An exposed β-strand beside a partly hydrophobic helix poses a double chemical problem: a binder has to satisfy the strand's backbone hydrogen bonds while covering nonpolar side chains that lie among charged ones. The target presenting this site was an archaeal Lrp/AsnC family transcriptional regulator.

Target sequence: MINGLSSRWFEGIFIETAFVLIKALPMKERDVYASLLQMESVVETHSVYGEYDLVARVDFEDSRAMTRFLIEEMRAIPGVLKTETLVSAEV

Starting minibinder, 90 residues: MKYIMKLIVYLLDDDGNITDTLIILIDENLTMRIYDENGEFLAVEKLEGVDLGTALIKMLKVYEKVLKKRGKNPKKGKHYKMLVYINLFN

Backbone model:
């Protein structure tokens, strides 16, 4: 018998929350911020001080959505220099 | 050879303390290399596509084999809580 997994579980992994730290190119910070606000997965975006310019809290339905977001969607944003992501997960 | 992704995986106990750390490097050919906290190579796995969930599950299977080889069988081998730190390379 195969038990169905809820939307919070995919292939035995549960992703609780993710934070993406974003470094933008000089003078592109506002453009990147605006781009993040248009993305459905992005729940919150904040300006920060330090090595990075922005932090986004991101919600994903599953690990495939997370992977697509990090590899494809973030890279498509003009003005993003680099990112760093922290994910809380359970298997 | 060019790396596309690095993961630092912190395995947690029930109190939120880090019990083990694993490092995963994925290159442009979707080859996943797994290392322990000390940088010791543990395994290499091939990915058919980049799926972070699949990568973490494969890493945990490697981790369990290493524990068994070292004479350990922790109960948490079936259920793991973790913090995953992900860097993308361009």
């Amino acid at each position: 018998m195969i038990n169905g997994l809820s939307s919070r579980w995919f292939e035995g992994i549960f992703i609780e929350t993710a934070f993406v730290l974003i470094k933008a190119l000089p003078m592109k910070e506002r453009d990147v911020y605006a781009s993040l606000l248009q993305m459905e997965s992005v729940v919150e975006t904040h300006s920060v001080y330090g090595e990075y310019d922005l932090v986004a809290r991101v919600d994903f339905e599953d690990s495939r959505a997370m992977t697509r977001f990090l590899i494809e969607e973030m890279r498509a944003i003009p003005g993003v220099l680099k990112t760093e992501t922290l994910v809380s997960a359970e298997v | 050879m060019k790396y596309i992704m690095k993961l630092i995986v912190y395995l947690l106990d029930d109190d939120g303390n880090i019990t083990d750390t694993l490092i995963i490097l994925i290159d442009e050919n979707l080859t996943m290399r797994i290392y322990d906290e000390n940088g010791e190579f543990l395994a290499v796995e091939k990915l058919e596509g980049v799926d972070l969930g699949t990568a973490l599950i494969k890493m945990l299977k490697v981790y369990e084999k290493v524990l068994k080889k070292r004479g350990k069988n922790p109960k948490k081998g079936k259920h793991y809580k973790m913090l995953v730190y992900i860097n993308l390379f361009n």

All structures and binding changes were computed, and none was measured. In the starting model, the binder's fifth strand paired with the target strand from Thr85 to Val91, while its first helix and the preceding loop met the target helix from Ser63 to Ile71.

## Round 1

Gly49→Asp + Met82→Leu changed a binder loop residue with no stable contact and a fifth-strand residue resting against target Ala89 and Val91. The variant's affinity probably rose above that of the start, and both replacements were kept. Asp49 formed a salt bridge with target Arg64, while Leu82 retained only the backbone bond to target Ala89. The charge pair may explain the gain, although neither replacement was tested alone.

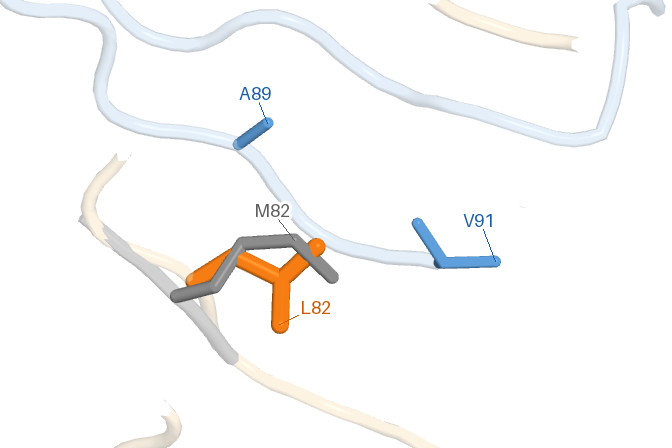
Met82→Leu near target Ala89 and Val91, with the old side chain gray, the new one orange and target residues blue. These views use one predicted model apiece and draw its polar contacts as dashes; the text counts only contacts that most of the models share.

## Round 2

Val50→Leu + Leu52→Thr + Leu83→Gln altered loop packing against target Thr67 and Ile71, helix packing against target Met66 and Thr67, and strand packing against target Leu86, respectively. Predicted affinity went up, and all three were carried forward. Leu50 kept the same partners, Thr52 added a hydrogen bond to target Thr67, and Gln83 bonded to target Ser88 and the Val87 backbone. Binder Asp51 also gained a salt bridge with target Arg64. These polar contacts plausibly helped together.

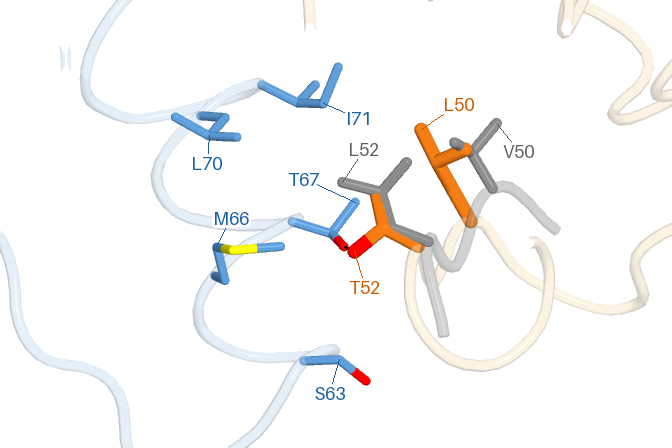
Leu52→Thr + Val50→Leu near target Met66, Thr67 and Ile71.

## Round 3

Met5→Thr + Asp51→Leu replaced a first-strand residue touching target Ile71 and a loop residue bonded to target Ser63 and Arg64. The binder's modelled hold loosened greatly, and the pair was dropped. No reliable placement emerged. Leucine cannot form a salt bridge and threonine offers less nonpolar reach than methionine, so either could have been responsible.

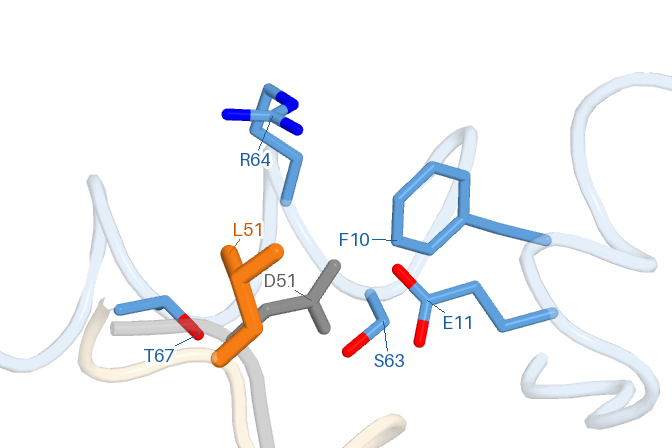
Asp51→Leu near target Ser63, Arg64 and Thr67.

## Round 4

Lys81→Ile + Ile86→Lys changed fifth-strand residues lying against target Glu90 and Leu70, respectively. Affinity probably sank far below that of the best design so far. The complex could not be modelled with confidence, but burying a charge beside target Leu70 would likely be costly.

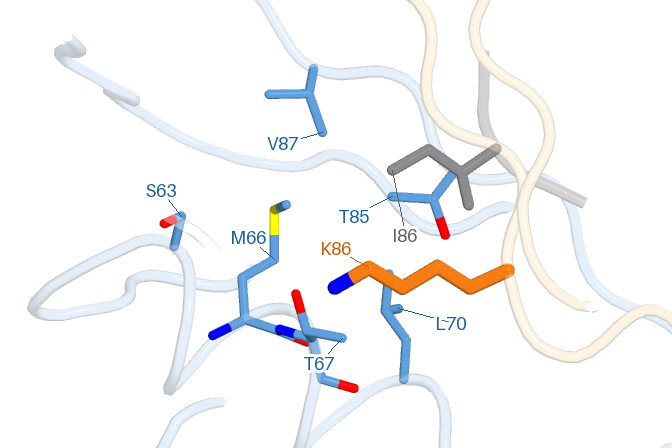
Ile86→Lys, laid onto the earlier pose, near target Met66, Leu70 and Thr85.

## Round 5

Thr54→Met + Phe89→Glu replaced a helix residue without a consistent partner and a strand residue that grazed target Arg75. Predicted affinity went down sharply. No dependable pose was found, and the sparse earlier contacts do not explain the loss.

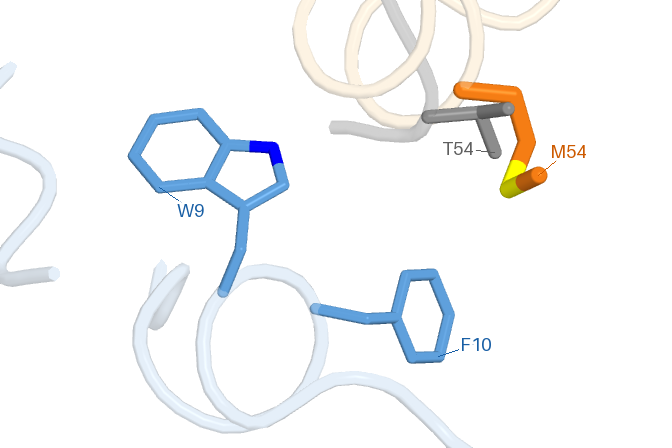
Thr54→Met near target Trp9 and Phe10.

## Round 6

Asp49→Asn + Leu82→Tyr involved a loop salt bridge to target Arg64 and strand packing against target Ala89. The predicted hold became far looser, and the binder's position was uncertain. Lost charge pairing, crowding by the aromatic ring, or both may have contributed.

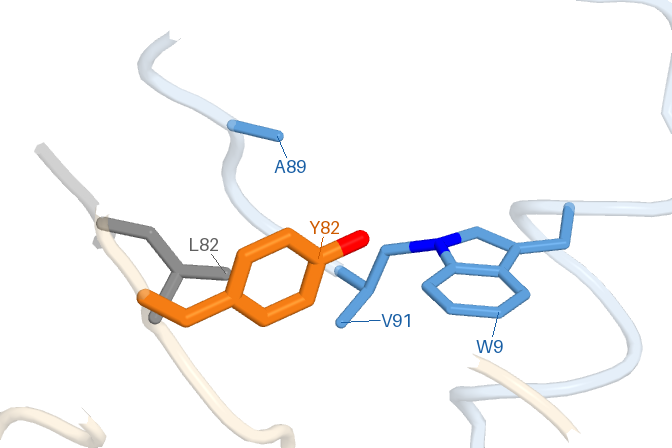
Leu82→Tyr near target Trp9, Ala89 and Val91.

## Round 7

Thr52→Leu + Tyr85→Arg changed the helix residue bonded to target Thr67 and a strand residue covering target Glu84 and Leu86. Affinity probably stayed level with that of the best design so far, which was retained. Arg85 formed a salt bridge with target Glu84, but the side-chain hydrogen bond of binder Thr52 and the bonds of binder Gln83 disappeared. Gains and losses may have cancelled.

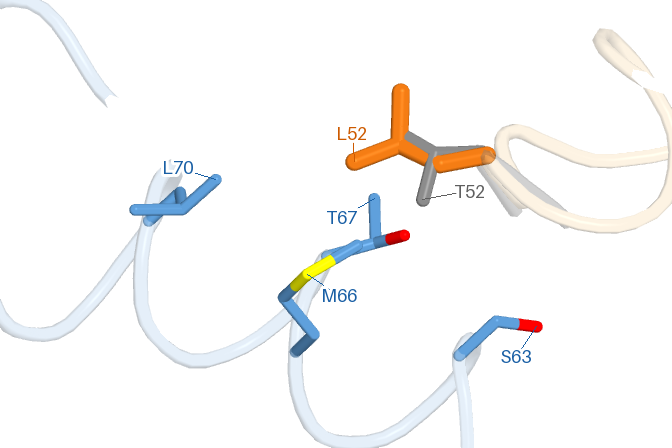
Thr52→Leu near target Met66 and Thr67.

## Round 8

Leu82→Lys + Gln83→Lys replaced strand neighbours, the first paired with target Ala89 and the second bonded to target Val87 and Ser88. Predicted affinity fell steeply. Lys82 touched target Val91 but lost its backbone pairing, Lys83 made only glancing contact, and binder Asp51 lost its salt bridge. The adjacent positive charges may have disturbed the strand pairing.

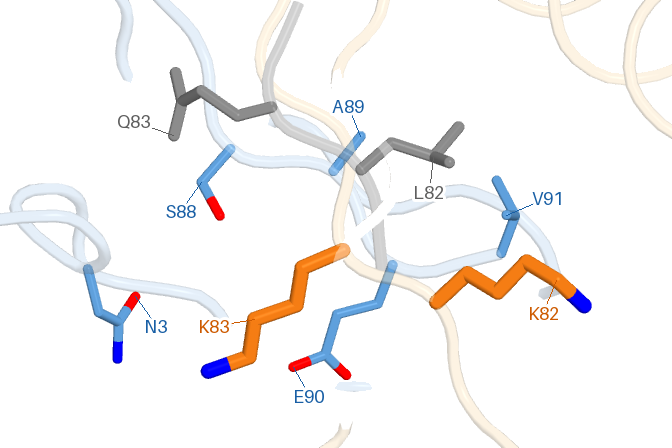
Leu82→Lys + Gln83→Lys near target Ser88 to Val91, with the old binder laid onto the new pose.

## Round 9

Leu50→Phe + Tyr85→Arg changed the loop residue against target Thr67 and Ile71 and the strand residue over target Glu84 and Leu86. The modelled hold tightened, and this became the best design so far. Phe50 kept the same partners and Arg85 formed a salt bridge with target Glu84, although binder Gln83 lost its hydrogen bonds and binder Asp51 lay near the like-charged target Glu11. Since Arg85 also appeared in round 7, the difference likely came from the larger Phe50, the retained Thr52, or both.

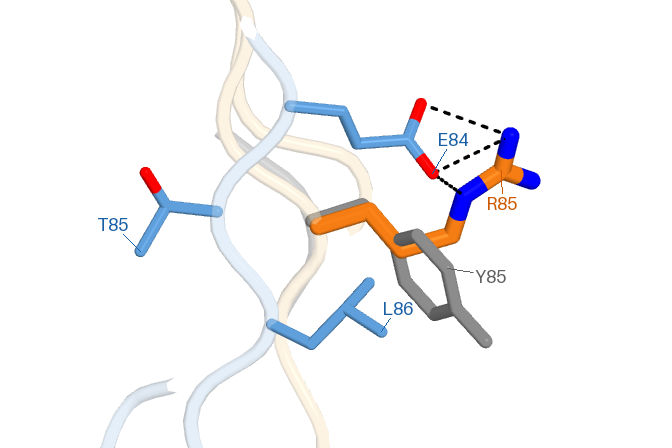
Tyr85→Arg near target Glu84, Thr85 and Leu86.

## Round 10

Ile86→Thr + Asn87→Ser shortened two strand residues, one touching target Leu70 and the other hydrogen-bonded to target Thr83 and Glu84. Affinity probably dropped far below that of the best design so far. Thr86 kept its backbone pairing, but neither it nor binder Leu88 reached target Leu70, and Ser87 merely brushed target Thr83. Lost nonpolar cover and lost hydrogen bonds were both plausible causes.

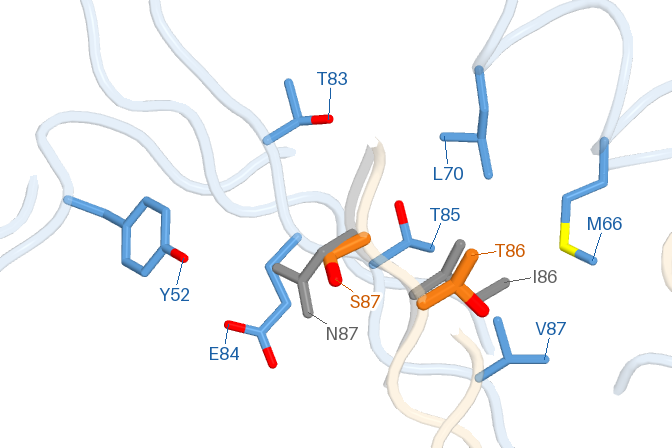
Ile86→Thr + Asn87→Ser near target Leu70, Thr83, Glu84 and Thr85.

## Round 11

Leu56→Val + Ile86→Thr trimmed the helix residue against target Ile13 and the strand residue against target Leu70. Predicted affinity went down by a wide margin. Val56 only skimmed target Val91, and the strand slipped by two residues: binder Thr86 paired with target Thr83, and binder Tyr80 with target Ala89. Ile86 may help set the register, although threonine there caused no such slip in round 10.

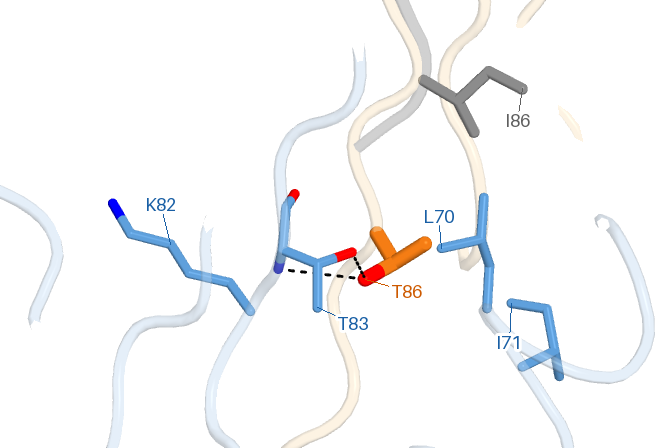
Ile86→Thr near target Leu70, Ile71 and Thr83, with the old binder laid onto the new pose.

## Round 12

Tyr80→Ser + Arg85→Leu changed one strand residue paired through its backbone with target Val91 and another bridged to target Glu84. The computed hold loosened. Ser80 preserved the backbone bond and Leu85 still touched target Leu86, leaving the missing salt bridge as the likeliest, though not isolated, cause.

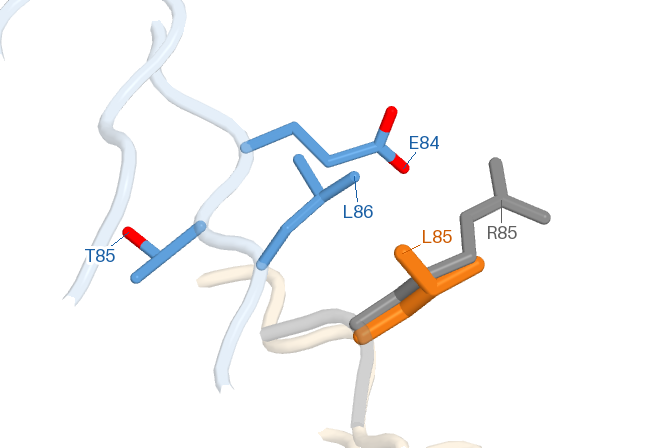
Arg85→Leu near target Glu84, Thr85 and Leu86.

## Round 13

Thr52→Tyr + Phe89→Trp enlarged the helix residue bonded to target Thr67 and the strand residue lightly touching target Arg75. Affinity probably remained level, and neither was adopted. Binder Tyr52 spread over target Ser63, Met66 and Val87, and Trp89 met target Lys82. This packing may have been offset by loss of the threonine's side-chain hydrogen bond and of the contact between binder Leu56 and target Ile13.

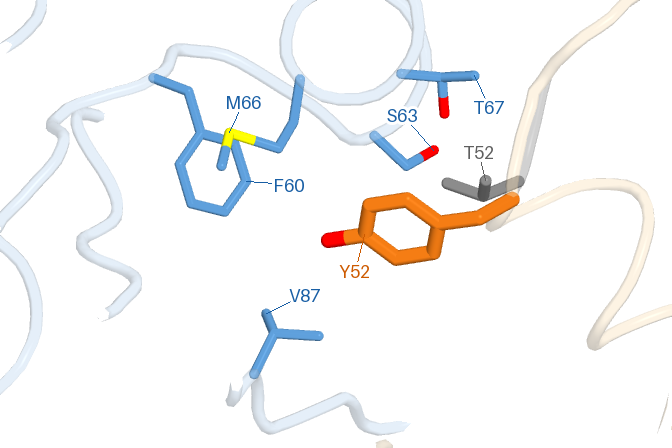
Thr52→Tyr near target Ser63, Met66, Thr67 and Val87.

## Round 14

Gln83→Ile + Val84→Ser replaced a strand residue in faint contact with target Val87 and Ser88 and its neighbour, which paired with the target Val87 backbone. Predicted affinity stayed about the same, and the pair was not kept. Ile83 remained peripheral and Ser84 maintained the pairing, although binder Leu88 left target Leu70. The side chains at 83 and 84 appeared to matter less than the backbone.

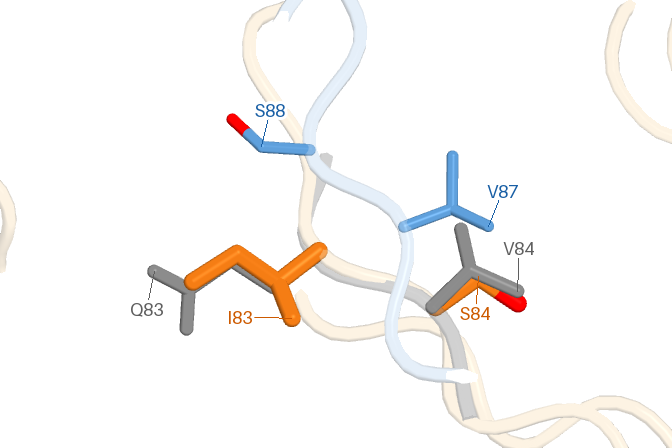
Val84→Ser + Gln83→Ile near target Val87 and Ser88.

## Round 15

Leu60→Val + Arg85→Glu altered the helix residue against target Val91 and the strand's salt bridge to target Glu84. The modelled hold weakened severely, with no trustworthy pose. Repulsion between the glutamates was a likely factor, possibly compounded by the shorter reach of Val60.

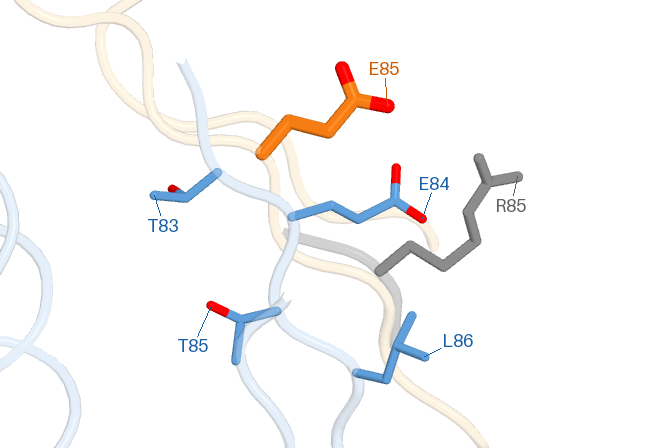
Arg85→Glu, laid onto the earlier pose, near target Glu84 and Leu86.

## Round 16

Met5→Leu + Leu82→Asn changed the first-strand residue touching target Ile71 and the fifth-strand residue paired with target Ala89. Affinity probably sank far below that of the best design so far. The binder sat differently, with Leu5 against target Leu70 and Ile71 and Asn82 lacking a stable partner. Together with rounds 6 and 8, this suggested that position 82 prefers a nonpolar, nonaromatic side chain.

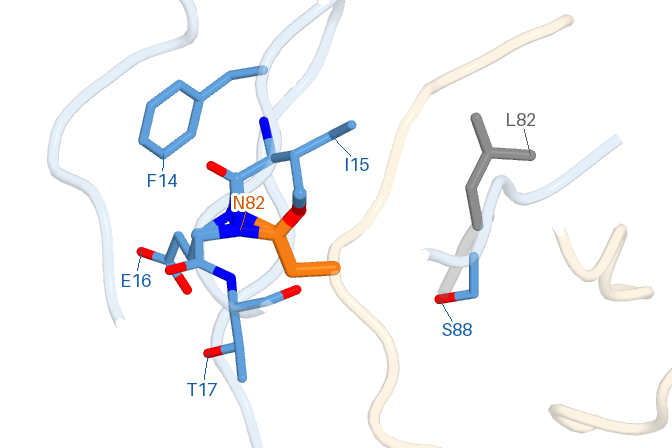
Leu82→Asn near target Phe14 to Thr17 and Ser88, with the old binder laid onto the new pose.

## What the predictions favored

The best design overall came from round 9 and carried Gly49→Asp + Val50→Phe + Leu52→Thr + Met82→Leu + Leu83→Gln + Tyr85→Arg. Its predicted binding ranked far above that of the start, with a confidently modelled interface.

Final sequence: MKYIMKLIVYLLDDDGNITDTLIILIDENLTMRIYDENGEFLAVEKLEDFDTGTALIKMLKVYEKVLKKRGKNPKKGKHYKLQVRINLFN

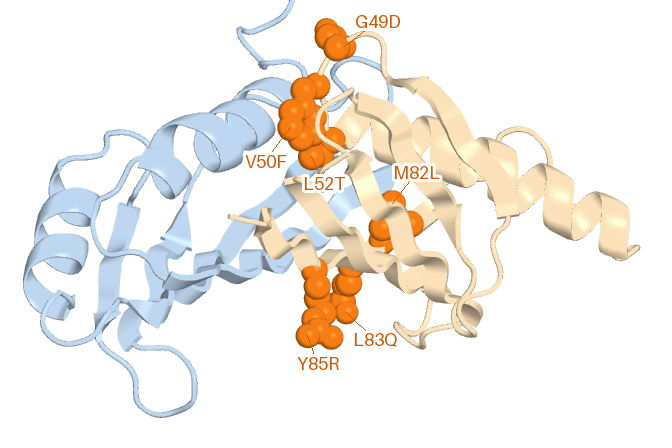
The final complex, with the target pale blue, the binder pale orange and side chains differing from the start as orange spheres.

Because replacements always came in groups, the preferences of single positions are inferences. The predictions favored a binder strand paired through positions 80, 82, 84 and 86 with target Val91, Ala89, Val87 and Thr85. Sizeable nonpolar side chains supported it: binder Met5, Phe50, Ile86 and Leu88 covered the target's Leu70 and Ile71 patch, while binder Leu56 and Leu60 met target Ile13 and Val91. Around these, the favored design placed acids at 49 and 51 for target Arg64, arginine at 85 and asparagine at 87 for target Glu84, and threonine at 52 for target Thr67.

Binder positions 52, 83 and 84 accepted varied side chains. The predictions argued against polar or charged residues at 82 and 86, shortening the helix leucines at 56 and 60, neutralizing the loop acids, and removing or reversing the positive charge at 85.